# Design review: a minibinder against polyhydroxyalkanoic acid system protein

The target was the polyhydroxyalkanoic acid system protein from an Acidobacteriota bacterium.

Target sequence: MRIAVPHNTTKTKAHQVVDRKAQQLLGQFGDKADDVEHDWRGDTLYFKGKARGMSVGGTLEVTDAAVVIDVKLPLLAKPFESRIRQTVERELESLFKTA

Starting binder sequence: SSAALREVLKILRDFQRAYRRFREENPEVNAEDLIAALEIAFEFNKPDLLETYDFSEEELERMEELREKLIKALEGDEDLDFEEEEEEVEEEEQ

Predicted starting complex, target first:
């Protein structure tokens, strides 16, 4: 599952916005997910987590123009991918709506 | 608002349809595991719903009731009757 959203700002600012949101999500869902890890390698955020035994992971790349997220969904989540995709896209667009 | 519960029903109907199609295509998949995945997918969508629509406390309770009804139906290898549930929501709007 791959989504690209323009950030309409600088790469540095977009990186900070994404990092703040990632930390916010960890606080919101910390009791519902286990083994949550995230790590920046340059402008790419690597993330993973586990909910009820299902592992989810992926990358979020901050480019000069856009944020590109690539989520590896487990097999059991695939049937529900269209709704998951819609939510991720709306959340990313919301992060940069004022730009 | 009246649109809030209609969207909940649309999501749950889509999830039931996806659940049935996936099981038909993958008959060896554990149904309980797939039901758990459905619940997680709904919980992932719930914050977006709460930001998009204005739910009353009664509507929040009804949303959880509808979610539980679907889960109970699927656990019993049955389908929830969305035509009946949609009619009830429409009547509440009037």
């Amino acid at each position: 599952m791959r989504i690209a959203v323009p950030h309409n700002t600088t790469k540095t600012k977009a990186h900070q916005v994404v990092d703040r949101k990632a930390q916010q999500l960890l606080g919101q869902f910390g009791d519902k997910a286990d083994d949550v890890e995230h790590d920046w390698r340059g402008d790419t955020l690597y993330f993973k987590g586990k909910a009820r035994g299902m592992s989810v992971g992926g990358t979020l790349e901050v480019t000069d123009a856009a944020v590109v997220i690539d989520v590896k969904l487990p097999l059991l989540a695939k049937p529900f991918e269209s709704r998951i995709r819609q939510t991720v896209e709306r959340e990313l667009e919301s992060l940069f709506k004022t730009a | 608002s009246s649109a809030a519960l209609r969207e909940v029903l649309k999501i749950l109907r889509d999830f039931q349809r996806a659940y049935r199609r996936f099981r038909e295509e993958n008959p060896e998949v554990n149904a309980e595991d797939l039901i758990a995945a459905l619940e997680i997918a709904f919980e992932f969508n719930k914050p977006d719903l709460l930001e998009t629509y204005d739910f009353s406390e009664e509507e929040l309770e009804r949303m959880e009731e509808l979610r539980e009804k679907l889960i109970k139906a699927l656990e019993g290898d049955e389908d929830l009757d969305f035509e009946e549930e949609e009619e009830e929501v429409e009547e509440e709007e009037q």

All structures and outcomes here were computed, and none was checked by experiment.

## The hydrophobic patch around target P79 and F80

The first candidate was F22I/L38K. Binder F22, in helix 1, had rested against target L75 and P79, and L38, in helix 2, against target F80. The prediction was a severe impairment. The variant could not be placed reliably on the target, perhaps because it lost a ring and brought a charge to a nonpolar surface.

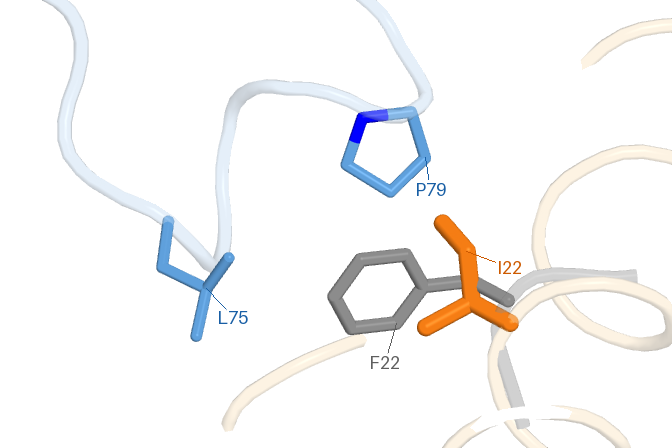
F22I overlaid on the earlier pose near target L75 and P79, with the old side chain gray, the new one orange and target residues blue. These views use one predicted model apiece and draw its polar contacts as dashes; some don't hold up in repeat predictions, and the text doesn't count them.

## Helix 2 along target F29, T87 and E91

P47Y replaced a proline that only grazed target F29. Predicted engagement of the target intensified, and this became the best design so far. The tyrosine lay against target K21, L25, Q28, F29 and E91 and hydrogen-bonded to K21, which also gained a salt bridge to binder E51. Both the added contact and the removal of proline from a helix may have helped.

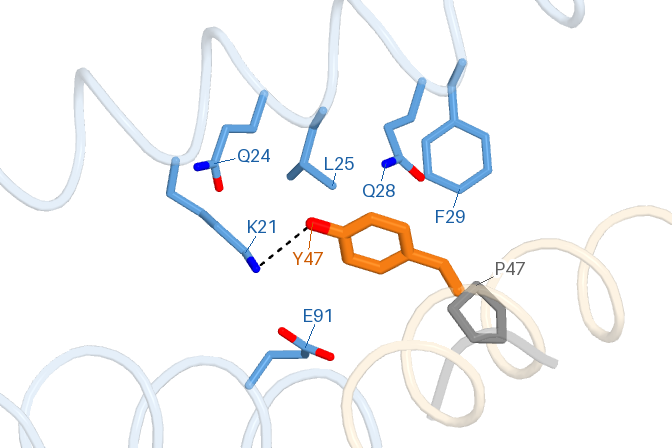
P47Y with target K21, Q24, L25, Q28, F29 and E91.

D33W/F44Y changed an aspartate at the fringe of target L76 and a phenylalanine seated on target I84, T87 and V88. Compared with the best design so far, it produced much looser predicted binding. No dependable complex emerged. A buried hydroxyl or a bulky tryptophan could have been responsible.

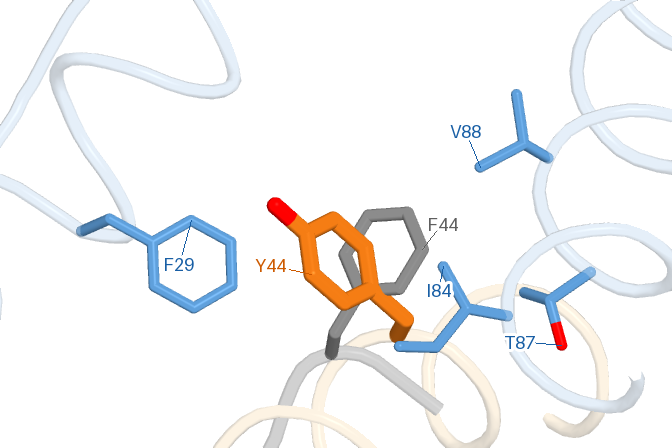
F44Y with target F29, I84, T87 and V88.

In N45Y/E51Y, the original asparagine had hydrogen-bonded to target T87, and the glutamate had paired with target K21 while sitting near E91. With both applied, modelled binding went down sharply. Binder Y45 leaned on T87 without the hydrogen bond, and Y51 hardly reached target Q24 and E91. The rings apparently could not replace the polar interactions.

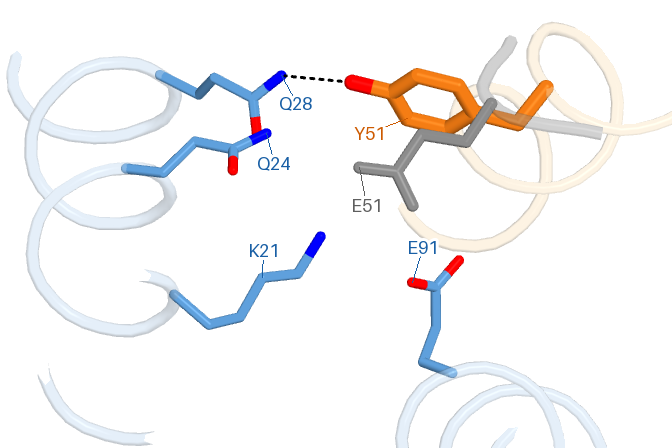
E51Y with target K21, Q24, Q28 and E91.

## The aromatic contacts at target P79 and F29

F22L altered only the binder ring lying on target L75 and P79. Here, predicted binding got much worse. No trustworthy binding arrangement was found, suggesting that the site needed the size or flat shape of phenylalanine as well as its hydrophobicity.

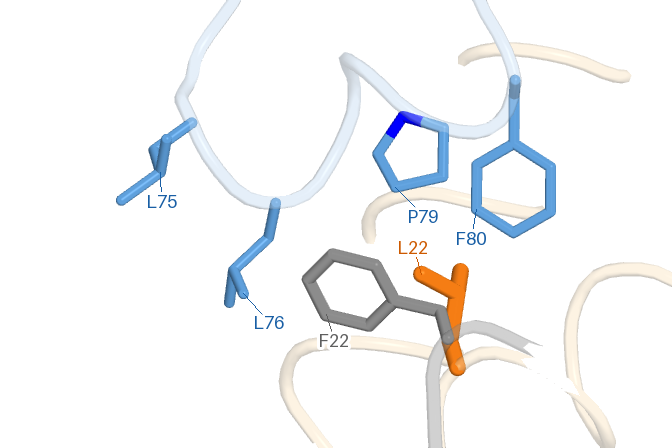
F22L with target L75, L76, P79 and F80.

A18G/Y47F removed a helix 1 methyl group from target P79 and F80, along with the hydroxyl that bonded to target K21. The pair seemed to help modelled binding and was carried forward. Binder G18 barely met P79, while F47 kept the ring's packing and added target Q24. Binder E51 and T52 gained hydrogen bonds to target Q24 and R90, respectively. The binder may have settled differently, but neither substitution could be credited alone.

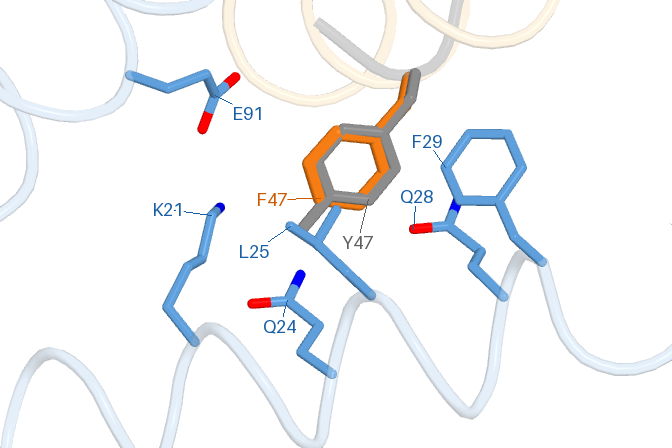
Y47F with target K21, Q24, L25, Q28, F29 and E91.

## The polar rim and the middle of helix 2

E51R reversed a binder charge that had engaged target K21 and Q24 beside the like-charged E91. It was a probable impairment, by prediction. The arginine formed a salt bridge with target E91 and a hydrogen bond to S94, but sat near the positive K21, which binder F47 no longer touched. Pairing with K21 and Q24 appeared more valuable than pairing with E91.

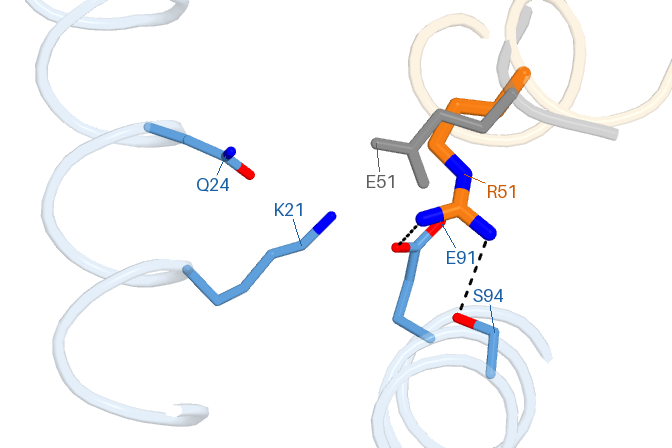
E51R with target K21, Q24, E91 and S94.

A37I/D48L enlarged an alanine on target M54 and L76 and replaced an aspartate that paired with target R90 and touched T87 and E91. Computed engagement waned. Binder I37 additionally reached target A77 and F80, and L48 met target T87, V88 and E91. The aspartate's salt bridge disappeared, as did that between binder E39 and target R52, possibly outweighing the new contacts.

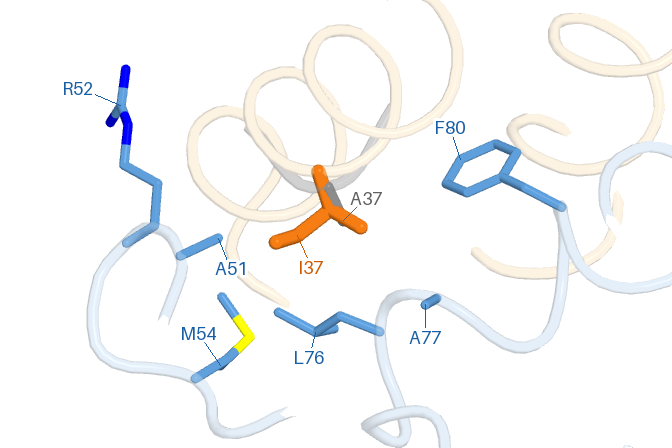
A37I with target A51, R52, M54, L76, A77 and F80.

A36W/E43W put tryptophans where alanine had skimmed target R52 and M54 and glutamate had touched target K32. Against the best design so far, it gave looser predicted binding. Binder W36 covered target A51, R52 and M54, and W43 covered target Q28, F29 and K32. However, binder I40 lost A51 and R52, and binder E39 lost its salt bridge, so the rings seemed to displace existing contacts.

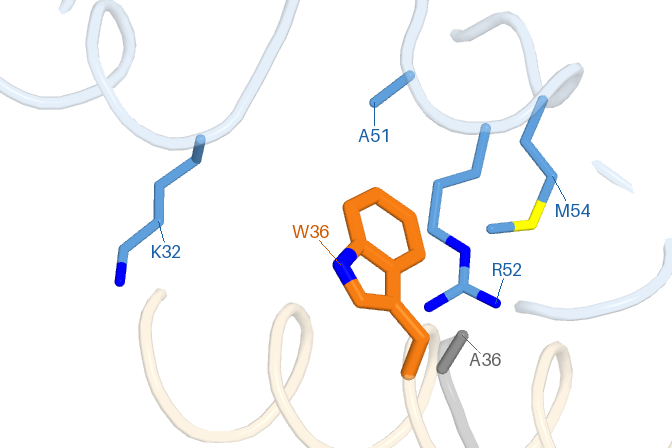
A36W with target K32, A51, R52 and M54.

F22L/A41G trimmed the ring on target L75 and P79 and the alanine on target F80 and I84. With these applied, expected binding fell steeply, and the model found no reliable placement. F22L had done the same alone, so the effect of the glycine remained unknown.

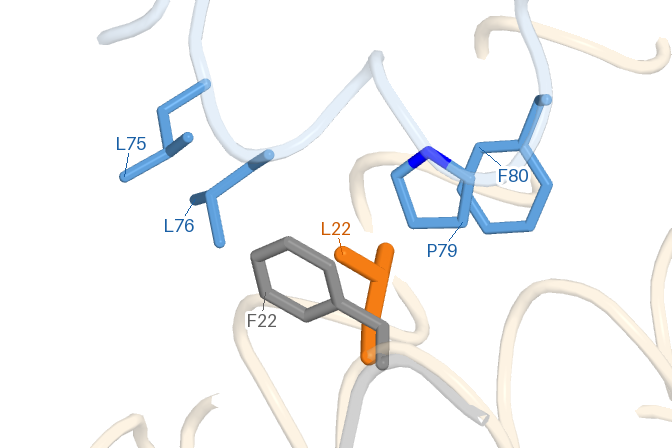
F22L overlaid on the earlier pose near target L75, L76, P79 and F80.

N45S/E51K changed the binder's hydrogen-bond partner for target T87 and its link to target K21 and Q24. For this pair, predicted binding got worse. The serine scarcely reached T87, while the lysine paired with target E91 but lay near K21. Binder F44 also slipped off target I84 and V88. Lost hydrogen bonds and charge repulsion were both plausible causes.

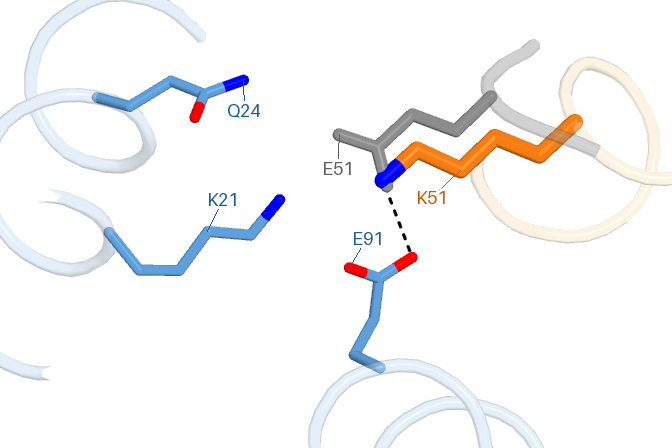
E51K with target K21, Q24 and E91.

F47Y/D48S returned a hydroxyl to the ring lying along target K21, Q24, L25, Q28, F29 and E91, and replaced the aspartate between target R90 and E91. It appeared to help computed binding and became the best design so far. Binder Y47 hydrogen-bonded to target K21 and Q24, and S48 to target E91. These bonds, with less repulsion from E91, may have outweighed the lost links to R90.

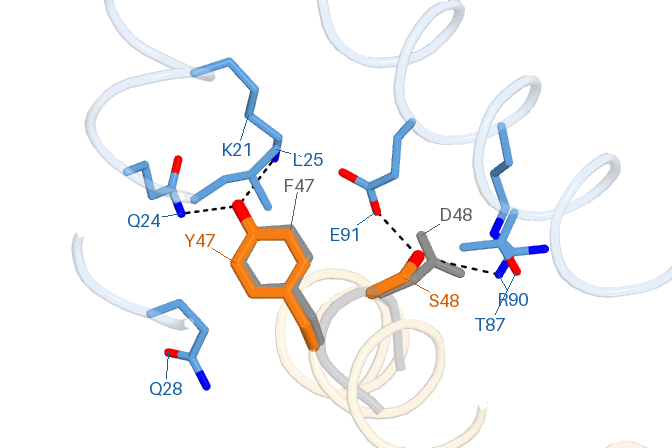
F47Y/D48S with target K21, Q24, L25, Q28, T87, R90 and E91.

E7D/E51D shortened two glutamates: binder E7, in helix 1, had paired with target R83, and E51 with target K21 and Q24. The prediction pointed to an impairment. Binder D7 lost its salt bridge, while D51 kept K21 but lost Q24. Since the charges were unchanged, reach probably mattered.

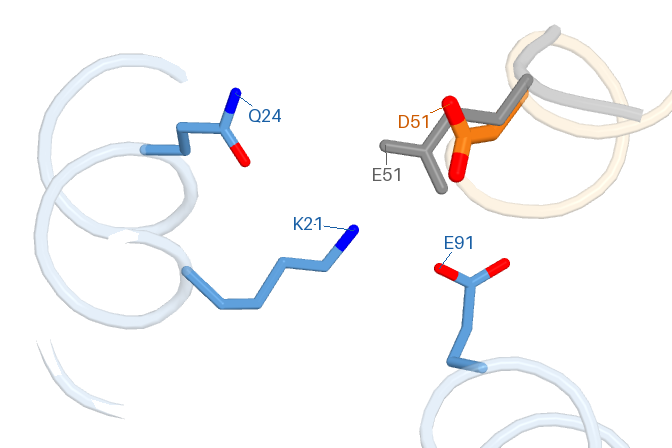
E51D with target K21, Q24 and E91.

## The helix 2 contacts at target I84 and F29

F44V/Y47V removed the ring on target I84, T87 and V88 and the ring spanning target K21, Q24, L25, Q28 and F29. Predicted engagement persisted about unchanged, and the candidate was not adopted. Binder V44 made only glancing contacts and V47 kept just F29, while binder E43 and N45 gained packing on target K32 and R83, respectively. The contacts did not explain why so much could be lost so cheaply.

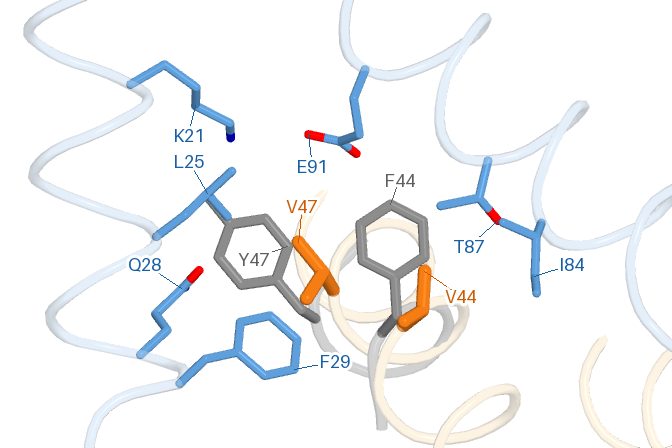
F44V/Y47V with target K21, L25, Q28, F29, I84, T87 and E91.

A36H/Y47E changed the alanine bordering target R52 and M54, together with that same tyrosine. Relative to the best design so far, it produced far looser modelled binding. Binder H36 bonded to the backbone of target R52, which binder I40 no longer touched, and E47 kept only target F29. Valine had lost the same contacts at position 47, so the new charge or the histidine seemed the likelier cause.

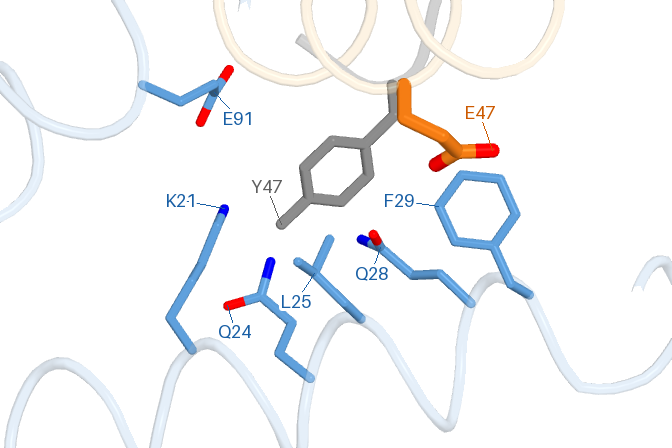
Y47E with target K21, Q24, L25, Q28, F29 and E91.

## The surface around target F80 and R83

F15H/L38V altered a helix 1 ring resting on target F80 and R83 and a leucine that also met F80. With both in place, predicted binding went down. Each new residue still touched F80, but binder H15 lost R83, and binder L34 and A41 lost target L76 and I84, respectively. Smaller side chains may have filled the patch less well.

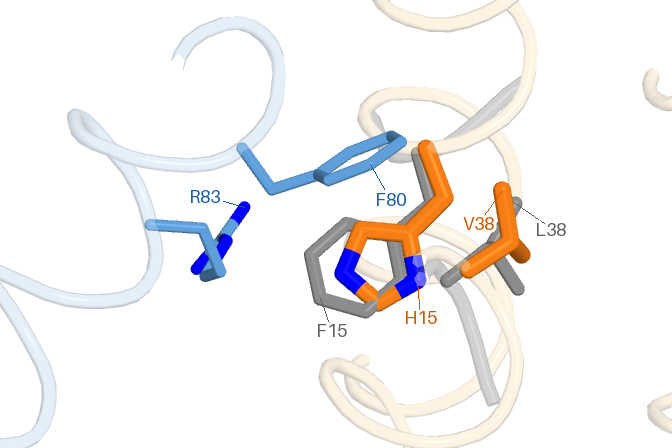
F15H/L38V with target F80 and R83.

F15L/F22V replaced both helix 1 rings, one on target F80 and R83, the other on target L75 and P79. In this case, computed binding got worse. Binder L15 retained only F80 and V22 only P79, suggesting that aliphatic side chains could not span the same surface. The contacts did not show why the loss was milder than with F22L alone.

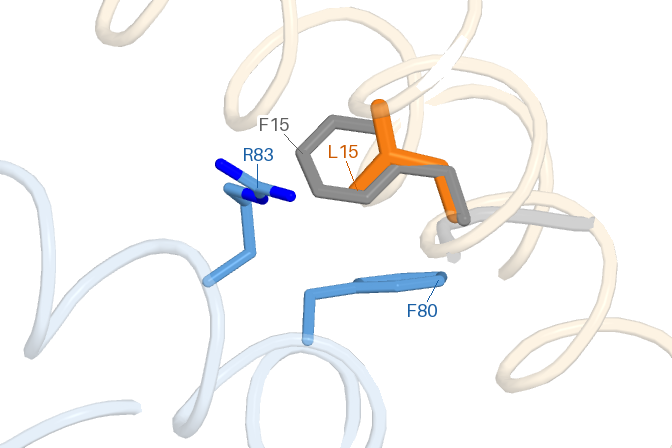
F15L with target F80 and R83.

## The whole interface

The best design overall carried A18G/P47Y/D48S. It was predicted to bind far better than the starting design, with a confidently modelled interface.

Final binder sequence: SSAALREVLKILRDFQRGYRRFREENPEVNAEDLIAALEIAFEFNKYSLLETYDFSEEELERMEELREKLIKALEGDEDLDFEEEEEEVEEEEQ

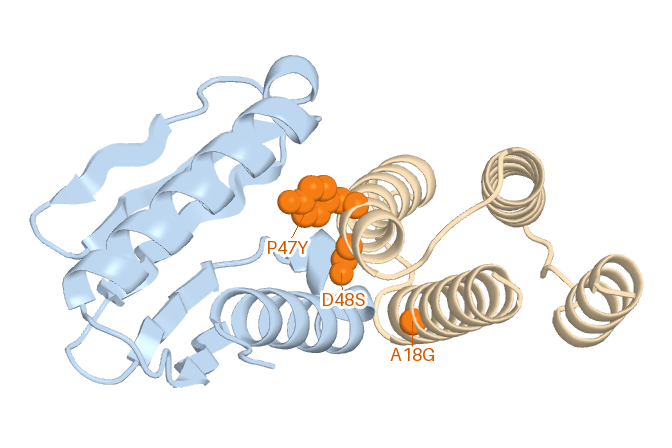
The final complex, with the target pale blue, the binder pale orange and side chains that differ from the start shown as orange spheres.

The predictions favored hydrophobic cover over target L75, L76, P79 and F80, supplied by binder F15, F22, L34, A37, L38 and A41. The evidence was clearest for phenylalanine at 22, while F15 and L38 were tested only in pairs. At binder position 47, tyrosine did better than proline, and phenylalanine also served. Valines at 44 and 47 were tolerated together, so neither ring appeared essential.

Around that core, the predictions favored polar side chains of suitable length: binder E7 for target R83, E39 for target R52, N45 for target T87, and E51 for target K21 and Q24. Serine at 48, alongside Y47, suited target E91.

They argued against shrinking the helix 1 rings or reversing the charge at 51. Less certainly, because the substitutions came in pairs, they also disfavored charges at 38 and 47, added bulk at 33, 36, 37 and 43, and tyrosine at 44.